# Point mutations in a nanobody designed against Prp

The target is the ribosomal processing cysteine protease Prp from unclassified Mycoplasmatales.

Target sequence: MTCLLYKLDKKNNFQCITIKGHANYTKTKKDIVCAAISAITNGTVNFLQLHYENDCKIYYQSANISIYPLNNNFECQLCLRLMFYQLENIANFYPDYLKISNTQIFERVT

Starting nanobody, numbered sequentially rather than by an antibody scheme: QVQLVESGGGLVQVGGSLRLSCVVSGSIDNILSIGWYRQAPGKRREMVADIFFDGVIFYAGSVKGRFTISRDNAKKTSYLQMNNVKPEDTGVYYCRLRSDDDYWGQGTQVTVSS

Here is the predicted structure of the unmutated complex.
């Protein structure tokens, strides 16, 4: 099961996206859903790292990829919206493989 | 109203150390990150270090291994420890706090002399 967690600001710009885990299927061959999720995610991340590294930072941890926009650059946000809609389409067709959840950002300074 | 006040800037010899502080006043909800940016004359302001709500930290490649960002939530303060400074570290250093809004401090000058 792969999970996509995201947070938007009040203007619907992505503040953070984390894609966790791997699609569980047969490990003797790449399942087609896992391959589709990986292609969309890695394609977007590679493009952002190559062309928008000052606008967007990528953090890798184990089976997780986290995307941290540093600003609301229009092109970076457009790439993330496209990635999100493609992954949302996969989640709609294959709900046992990918779940998408809005998450809250903790915290504050008072 | 939210204010960010930087301190600790000044003149430092090549190879030396300096510690910058950023004190946050006022109330802020939904903090995404707090970080340090710098601007050298004639250059764009660039990220130096940024620490996110979940503890993930990013450094510019040019400062990785030499600079350390930290925060003290009880004191509402972010720190940038600058070690083994180089002439290219010269510039104005700005504290940045990101939430639903984007807040910047006034900046503090760091000058590295040989």
């Amino acid at each position: 099961m792969t999970c996509l967690l995201y947070k938007l600001d009040k203007k619907n710009n992505f503040q953070c996206i984390t894609i966790k885990g791997h699609a569980n299927y047969t490990k003797t061959k790449k399942d087609i859903v896992c391959a589709a999720i990986s292609a969309i995610t890695n394609g977007t991340v590679n493009f952002l790292q190559l062309h928008y590294e000052n606008d967007c930072k990528i953090y890798y941890q184990s089976a997780n990829i986290s995307i941290y926009p540093l600003n609301n650059n229009f092109e970076c946000q457009l790439c993330l919206r496209l990635m999100f809609y493609q992954l949302e389409n996969i989640a709609n067709f294959y709900p046992d493989y990918l779940k998408i959840s809005n998450t809250q950002i903790f915290e504050r300074v008072t | 109203q939210v204010q960010l006040v930087e301190s600790g800037g000044g003149l430092v010899q090549v190879g030396g150390s300096l510690r910058l502080s950023c004190v946050v006043s006022g109330s802020i909800d939904n903090i995404l990150s707090i970080g340090w940016y710098r601007q050298a004359p004639g250059k764009r302001r660039e990220m130096v270090a940024d620490i996110f709500f979940d503890g993930v930290i990013f450094y510019a490649g040019s400062v990785k291994g030499r600079f350390t960002i930290s925060r003290d939530n009880a004191k509402k303060t972010s720190y940038l420890q600058m070690n083994n400074v180089k002439p290219e570290d010269t510039g104005v250093y700005y504290c940045r706090l990101r939430s639903d809004d984007d807040y910047w401090g006034q900046g503090t000058q760091v000058t590295v002399s040989s």

All structures and outcomes below are computational predictions, assessed at the binding interface, and none is a measurement.

1. I28M changes a CDR1 residue whose backbone hydrogen-bonds to that of target Val109. The mutation leaves predicted affinity about as is, and the starting design remains the incumbent. Met28 makes no lasting contact, and binder Ile31 and Lys76 also lose contacts with the target's C-terminal tail, which suggests that these contribute little.

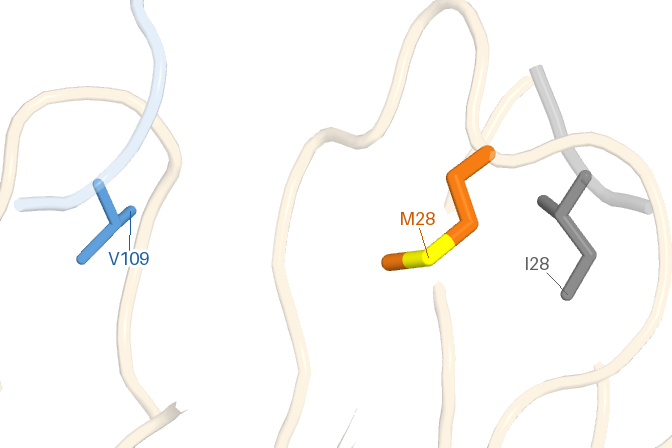
I28M beside target Val109, with the old side chain in gray, the new one in orange and target residues in blue. Throughout, dashed lines are the polar contacts of just the one model drawn; the description keeps to bonds found in a majority of the models.

2. F52Y adds a hydroxyl to a CDR2 ring that rests against target Tyr68 and Leu70. With F52Y in place, predicted binding is far weaker than for the incumbent. No reliable bound arrangement emerges, so the cause is uncertain, but this largely nonpolar site may not accommodate an extra polar group.

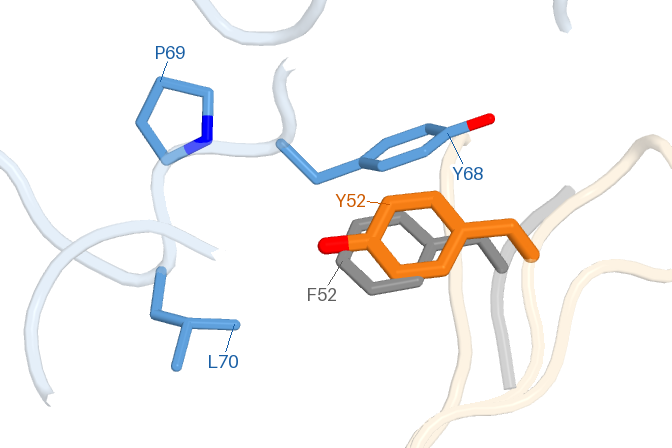
F52Y with target Tyr68, Pro69 and Leu70.

3. F52L replaces the same ring, next to target Tyr68 and Leu70, with a branched aliphatic side chain. Modeling suggests that the binder loses much of its affinity. The variant cannot be placed on the target with confidence. Hydrophobicity alone appears insufficient here, and shape probably matters too.

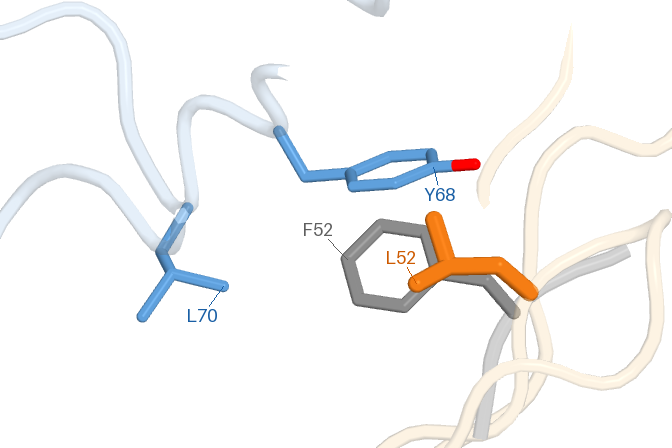
F52L with target Tyr68 and Leu70.

4. I31V shortens a CDR1 residue that touches target Val109 and shares a backbone hydrogen bond with target Glu107. For this variant, we expect binding on par with that of the incumbent, which is retained. Val31 keeps both interactions and also lies against Glu107, so the missing carbon seems dispensable.

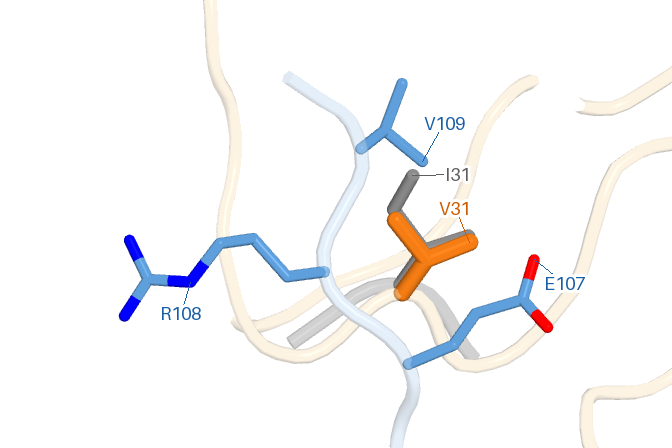
I31V with target Glu107, Arg108 and Val109.

5. F53R puts a positive charge in CDR2, where phenylalanine contacts target Cys16 and Ile105. Should the binder carry F53R, its affinity is predicted to fall. Arg53 hydrogen-bonds to the backbone of target Ile105 and lies along Ile105 and Phe106, but leaves Cys16. Binder Phe52 also loses target Leu70, and binder Ile31 its bond to target Glu107. The new polar contact probably fails to repay the lost nonpolar packing.

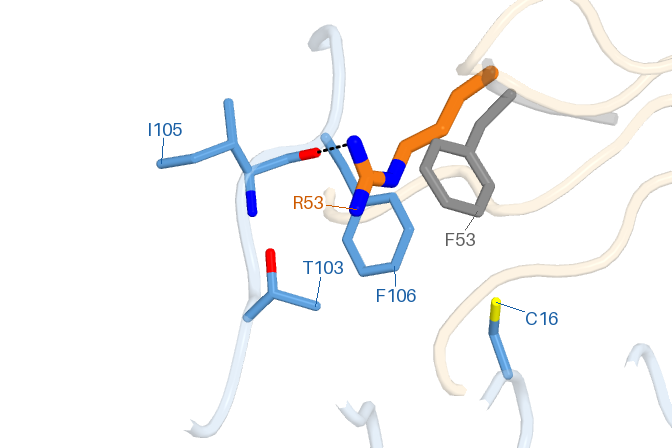
F53R with target Cys16, Thr103, Ile105 and Phe106.

6. F52M exchanges the CDR2 ring touching target Tyr68 and Leu70 for an unbranched thioether. With F52M applied, predicted binding is enhanced, and the variant becomes the incumbent. Met52 touches only Tyr68, but binder Leu32 and Phe53 now reach target Lys7, and Phe53 also meets Tyr68. Binder Ser99 loses its hydrogen bond to target Gln15. Methionine may be flexible enough to let its neighbors settle while keeping the site nonpolar, a combination that neither tyrosine nor leucine offers.

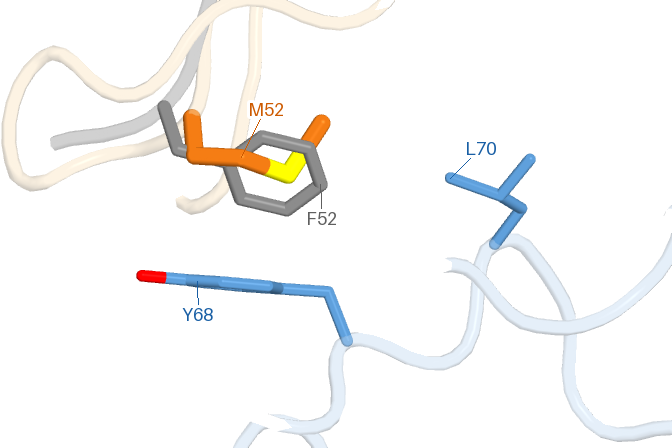
F52M with target Tyr68 and Leu70.

7. D29W places a large aromatic group in CDR1, where aspartate forms a salt bridge with target Arg108. The mutation leaves computed affinity essentially unchanged and is not carried forward. Trp29 leans against Arg108, while binder Ile31 loses its backbone bond to target Glu107. Packing may offset the lost charge pair, or neither may matter much.

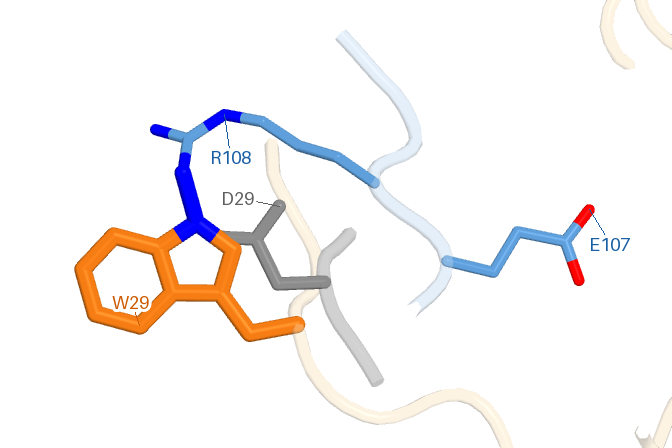
D29W with target Glu107 and Arg108.

8. R96T shortens a CDR3 residue that hydrogen-bonds to the backbone of Leu70, in a target loop. With R96T in place, modeled binding is weaker than for the incumbent. Thr96 has no persistent contact, probably because it is too short to reach. Binder Arg98 picks up a bond to the Leu70 backbone, but this apparently does not compensate.

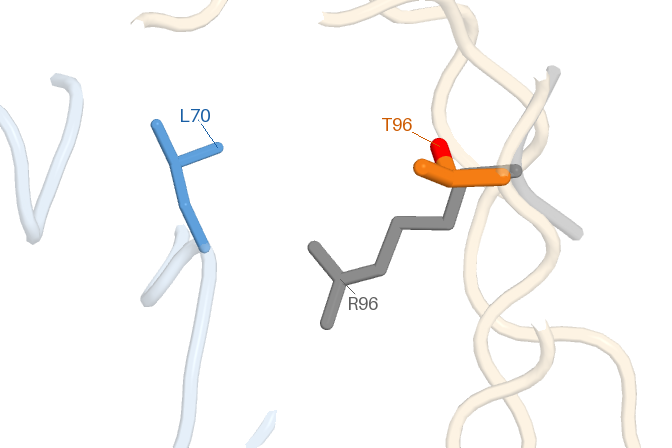
R96T with target Leu70.

9. S27G removes the side chain of a CDR1 residue that only grazes target Arg108, Val109 and Thr110. Modeling suggests that the binder retains its affinity, and the incumbent stands. Gly27 makes no stable contact, consistent with a peripheral position that has little to lose.

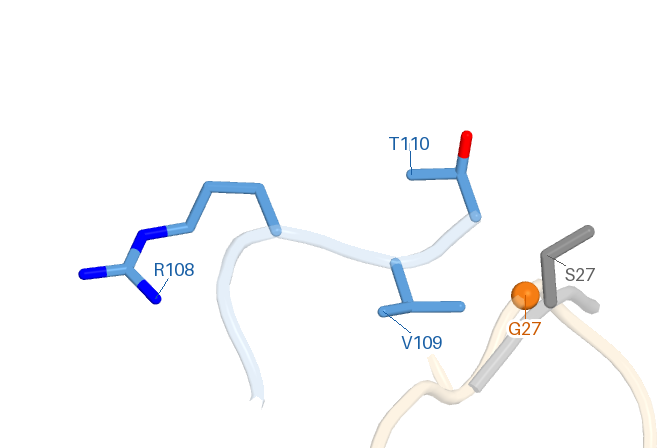
S27G with target Arg108, Val109 and Thr110.

10. R98M substitutes a neutral side chain for a CDR3 arginine that hydrogen-bonds to target Gln15 and the backbone of target Pro69. For this variant, we expect binding to be far weaker than the incumbent's. The complex is too uncertain for contacts to be assigned. Methionine's side chain cannot donate hydrogen bonds, so the loss of a polar anchor is a plausible cause.

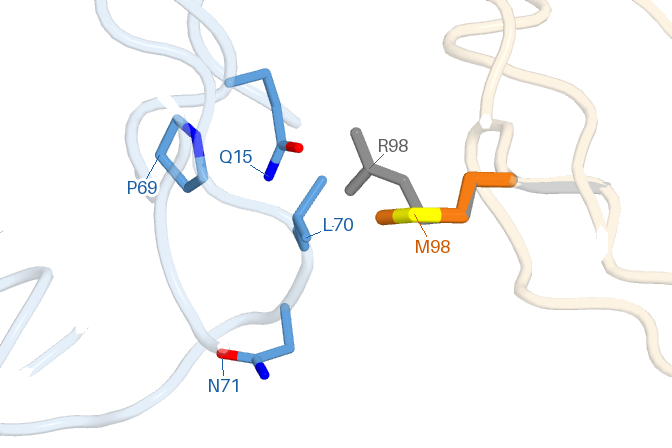
R98M laid onto the earlier design's pose, with target Gln15, Pro69, Leu70 and Asn71.

11. L32A trims a CDR1 side chain that sits against target Lys7 and Gln15. Should the binder carry L32A, its affinity is predicted to rise, making F52M+L32A the incumbent. Ala32 keeps only the Gln15 contact. In CDR3, Arg98 gains a hydrogen bond to the backbone of target Leu70, and the Ser99 backbone regains its bond to Gln15. Binder Ile28 and Ile31 lose their backbone bonds to the target's tail, and binder Phe53 leaves target Tyr68. The smaller residue may let CDR3 seat more closely, outweighing these losses.

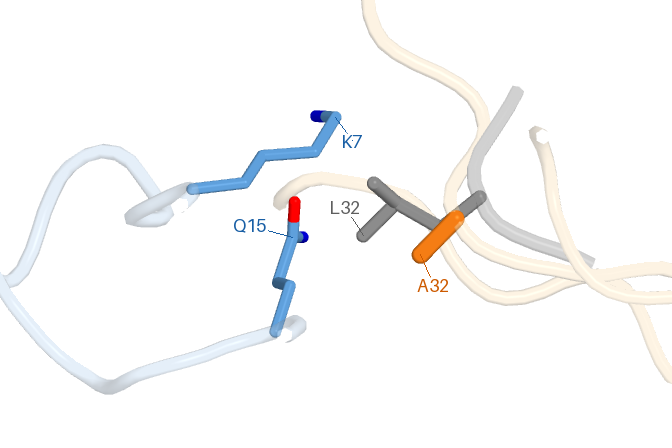
L32A with target Lys7 and Gln15.

12. D100M replaces a CDR3 aspartate that engages target Lys10 through a salt bridge, packing and a hydrogen bond to the lysine's backbone. With D100M applied, predicted binding is greatly reduced. Met100 touches target Asp9 and Lys10 but makes neither polar interaction, and binder Arg98 stops packing against target Leu70. Binder Val24, Ile28 and Lys76 gain contacts with target Val109, which seem a poor substitute for the charge pair.

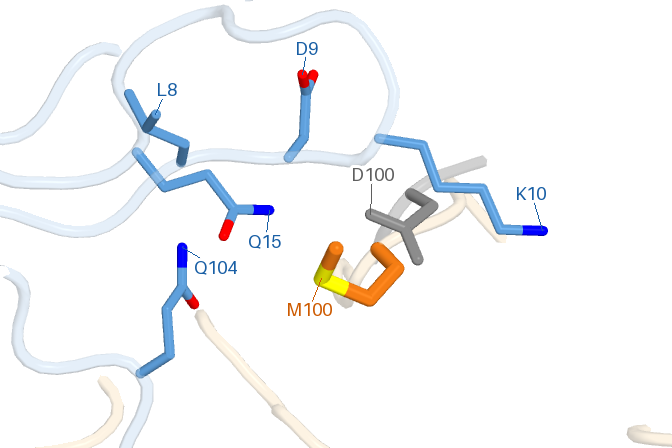
D100M with target Leu8, Asp9, Lys10, Gln15 and Gln104.

13. F58Y adds a hydroxyl to a CDR2 ring lying across the target's strand residues Lys57, Ile58, Tyr59 and Tyr68. The mutation sharply weakens predicted affinity. There is no trustworthy pose to inspect, but a ring with so many neighbors may have neither room nor a hydrogen-bond partner for the hydroxyl.

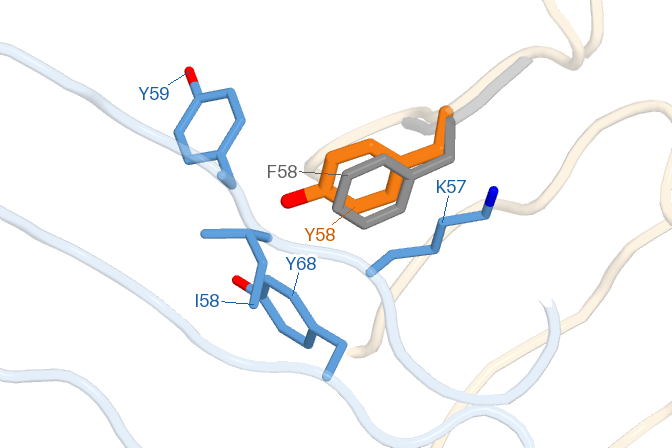
F58Y laid onto the earlier design's pose, with target Lys57, Ile58, Tyr59 and Tyr68.

14. M52F restores the original CDR2 ring, now alongside binder Ala32, where methionine contacts target Tyr68. With M52F in place, computed binding is weaker than for the incumbent. Phe52 again touches target Tyr68 and Leu70, binder Phe53 reaches target Ile105, and binder Val24 and Ile28 engage target Val109. These added contacts do not explain the decline, but the preference for methionine holds with either leucine or alanine at binder position 32.

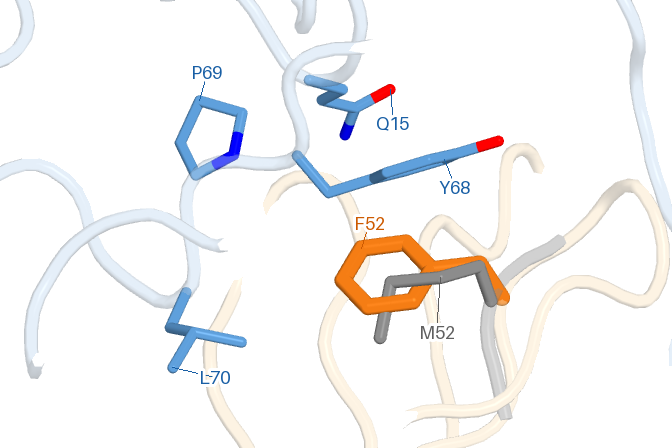
M52F with target Gln15, Tyr68, Pro69 and Leu70.

15. V56L enlarges a CDR2 side chain nestled against target Tyr59 and Tyr68. Modeling suggests that the binder loses affinity. Leu56 touches both tyrosines, but binder Phe58 no longer meets target Ile58. The extra bulk may nudge that neighboring ring out of position.

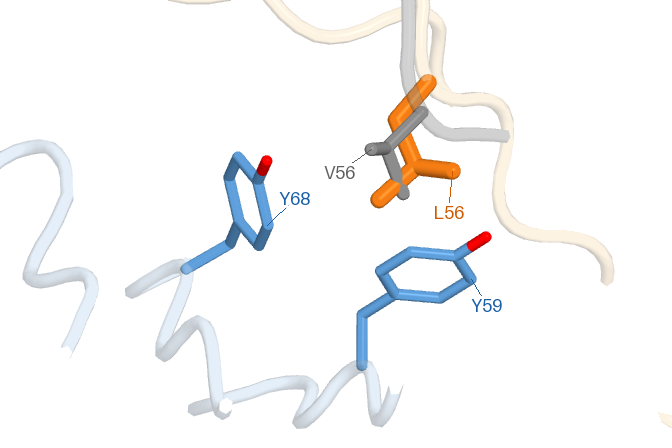
V56L with target Tyr59 and Tyr68.

16. D50H introduces an imidazole ring in CDR2, where aspartate only brushes target Leu70. For this variant, we expect binding far weaker than the incumbent's. No well-defined complex results, and the original marginal contact does not account for so large an effect. Asp50 might support the binder's own loops, or histidine might crowd the interface.

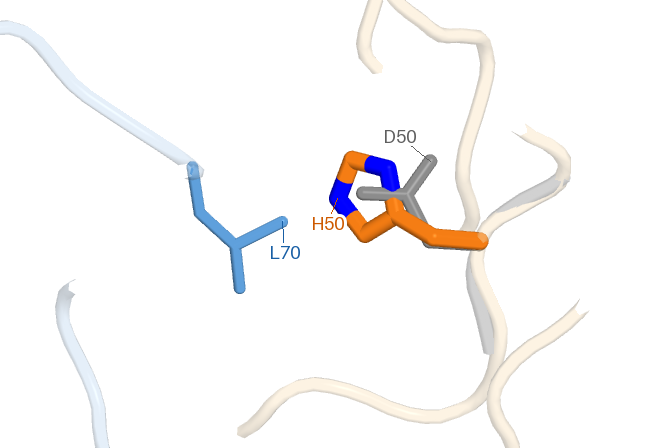
D50H with target Leu70.

17. I31E adds a negative charge at a CDR1 position that has no consistent target contact in the incumbent. Should the binder carry I31E, its affinity is predicted to hold steady, so the mutation is not adopted. Glu31 forms a salt bridge with target Lys7, and the binder shifts on the target. Binder Phe53 gains target Tyr68, binder Asp54 and Val56 reach target Val109, and binder Ala32 leaves target Gln15. The new arrangement appears to offer no net benefit.

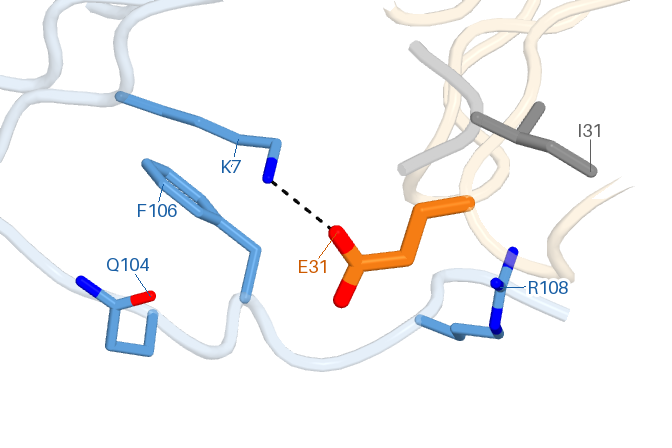
I31E with target Lys7, Gln104, Phe106 and Arg108.

The best design overall is F52M+L32A, which has a confidently modeled interface and is predicted to bind far more strongly than the starting nanobody.

Final sequence: QVQLVESGGGLVQVGGSLRLSCVVSGSIDNIASIGWYRQAPGKRREMVADIMFDGVIFYAGSVKGRFTISRDNAKKTSYLQMNNVKPEDTGVYYCRLRSDDDYWGQGTQVTVSS

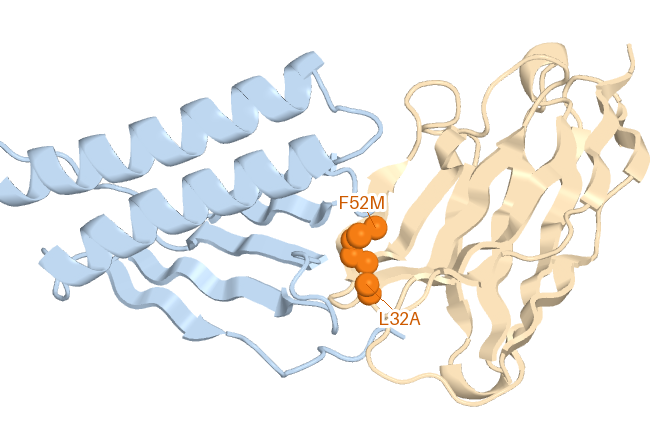
The final complex, with the target in pale blue, the binder in pale orange and the side chains changed by F52M+L32A as orange spheres.

The predictions favor a binder that covers the target's strand surface around Tyr59 and Tyr68 with closely fitted nonpolar CDR2 side chains. Among the residues tried, these are flexible methionine at position 52, compact valine at 56 and phenylalanine at 58. Binder Phe53 extends this patch to target Lys7 and Cys16, and binder Asp54, which is not varied, hydrogen-bonds to Tyr68.

They also favor charged anchors in CDR3: Arg96 and Arg98 for the target backbone at Pro69 and Leu70, and Asp100 for target Lys10. Small alanine is preferred to leucine at binder position 32, and Asp50 is best kept despite its slight contact. CDR1 positions 27, 28, 29 and 31 tolerate the mutations tried, and contacts with the target's tail appear to count for little. The changes the predictions disfavor are tyrosine at binder position 52 or 58, leucine at 52 or 56, arginine at 53, histidine at 50, and neutral replacements for the CDR3 anchors.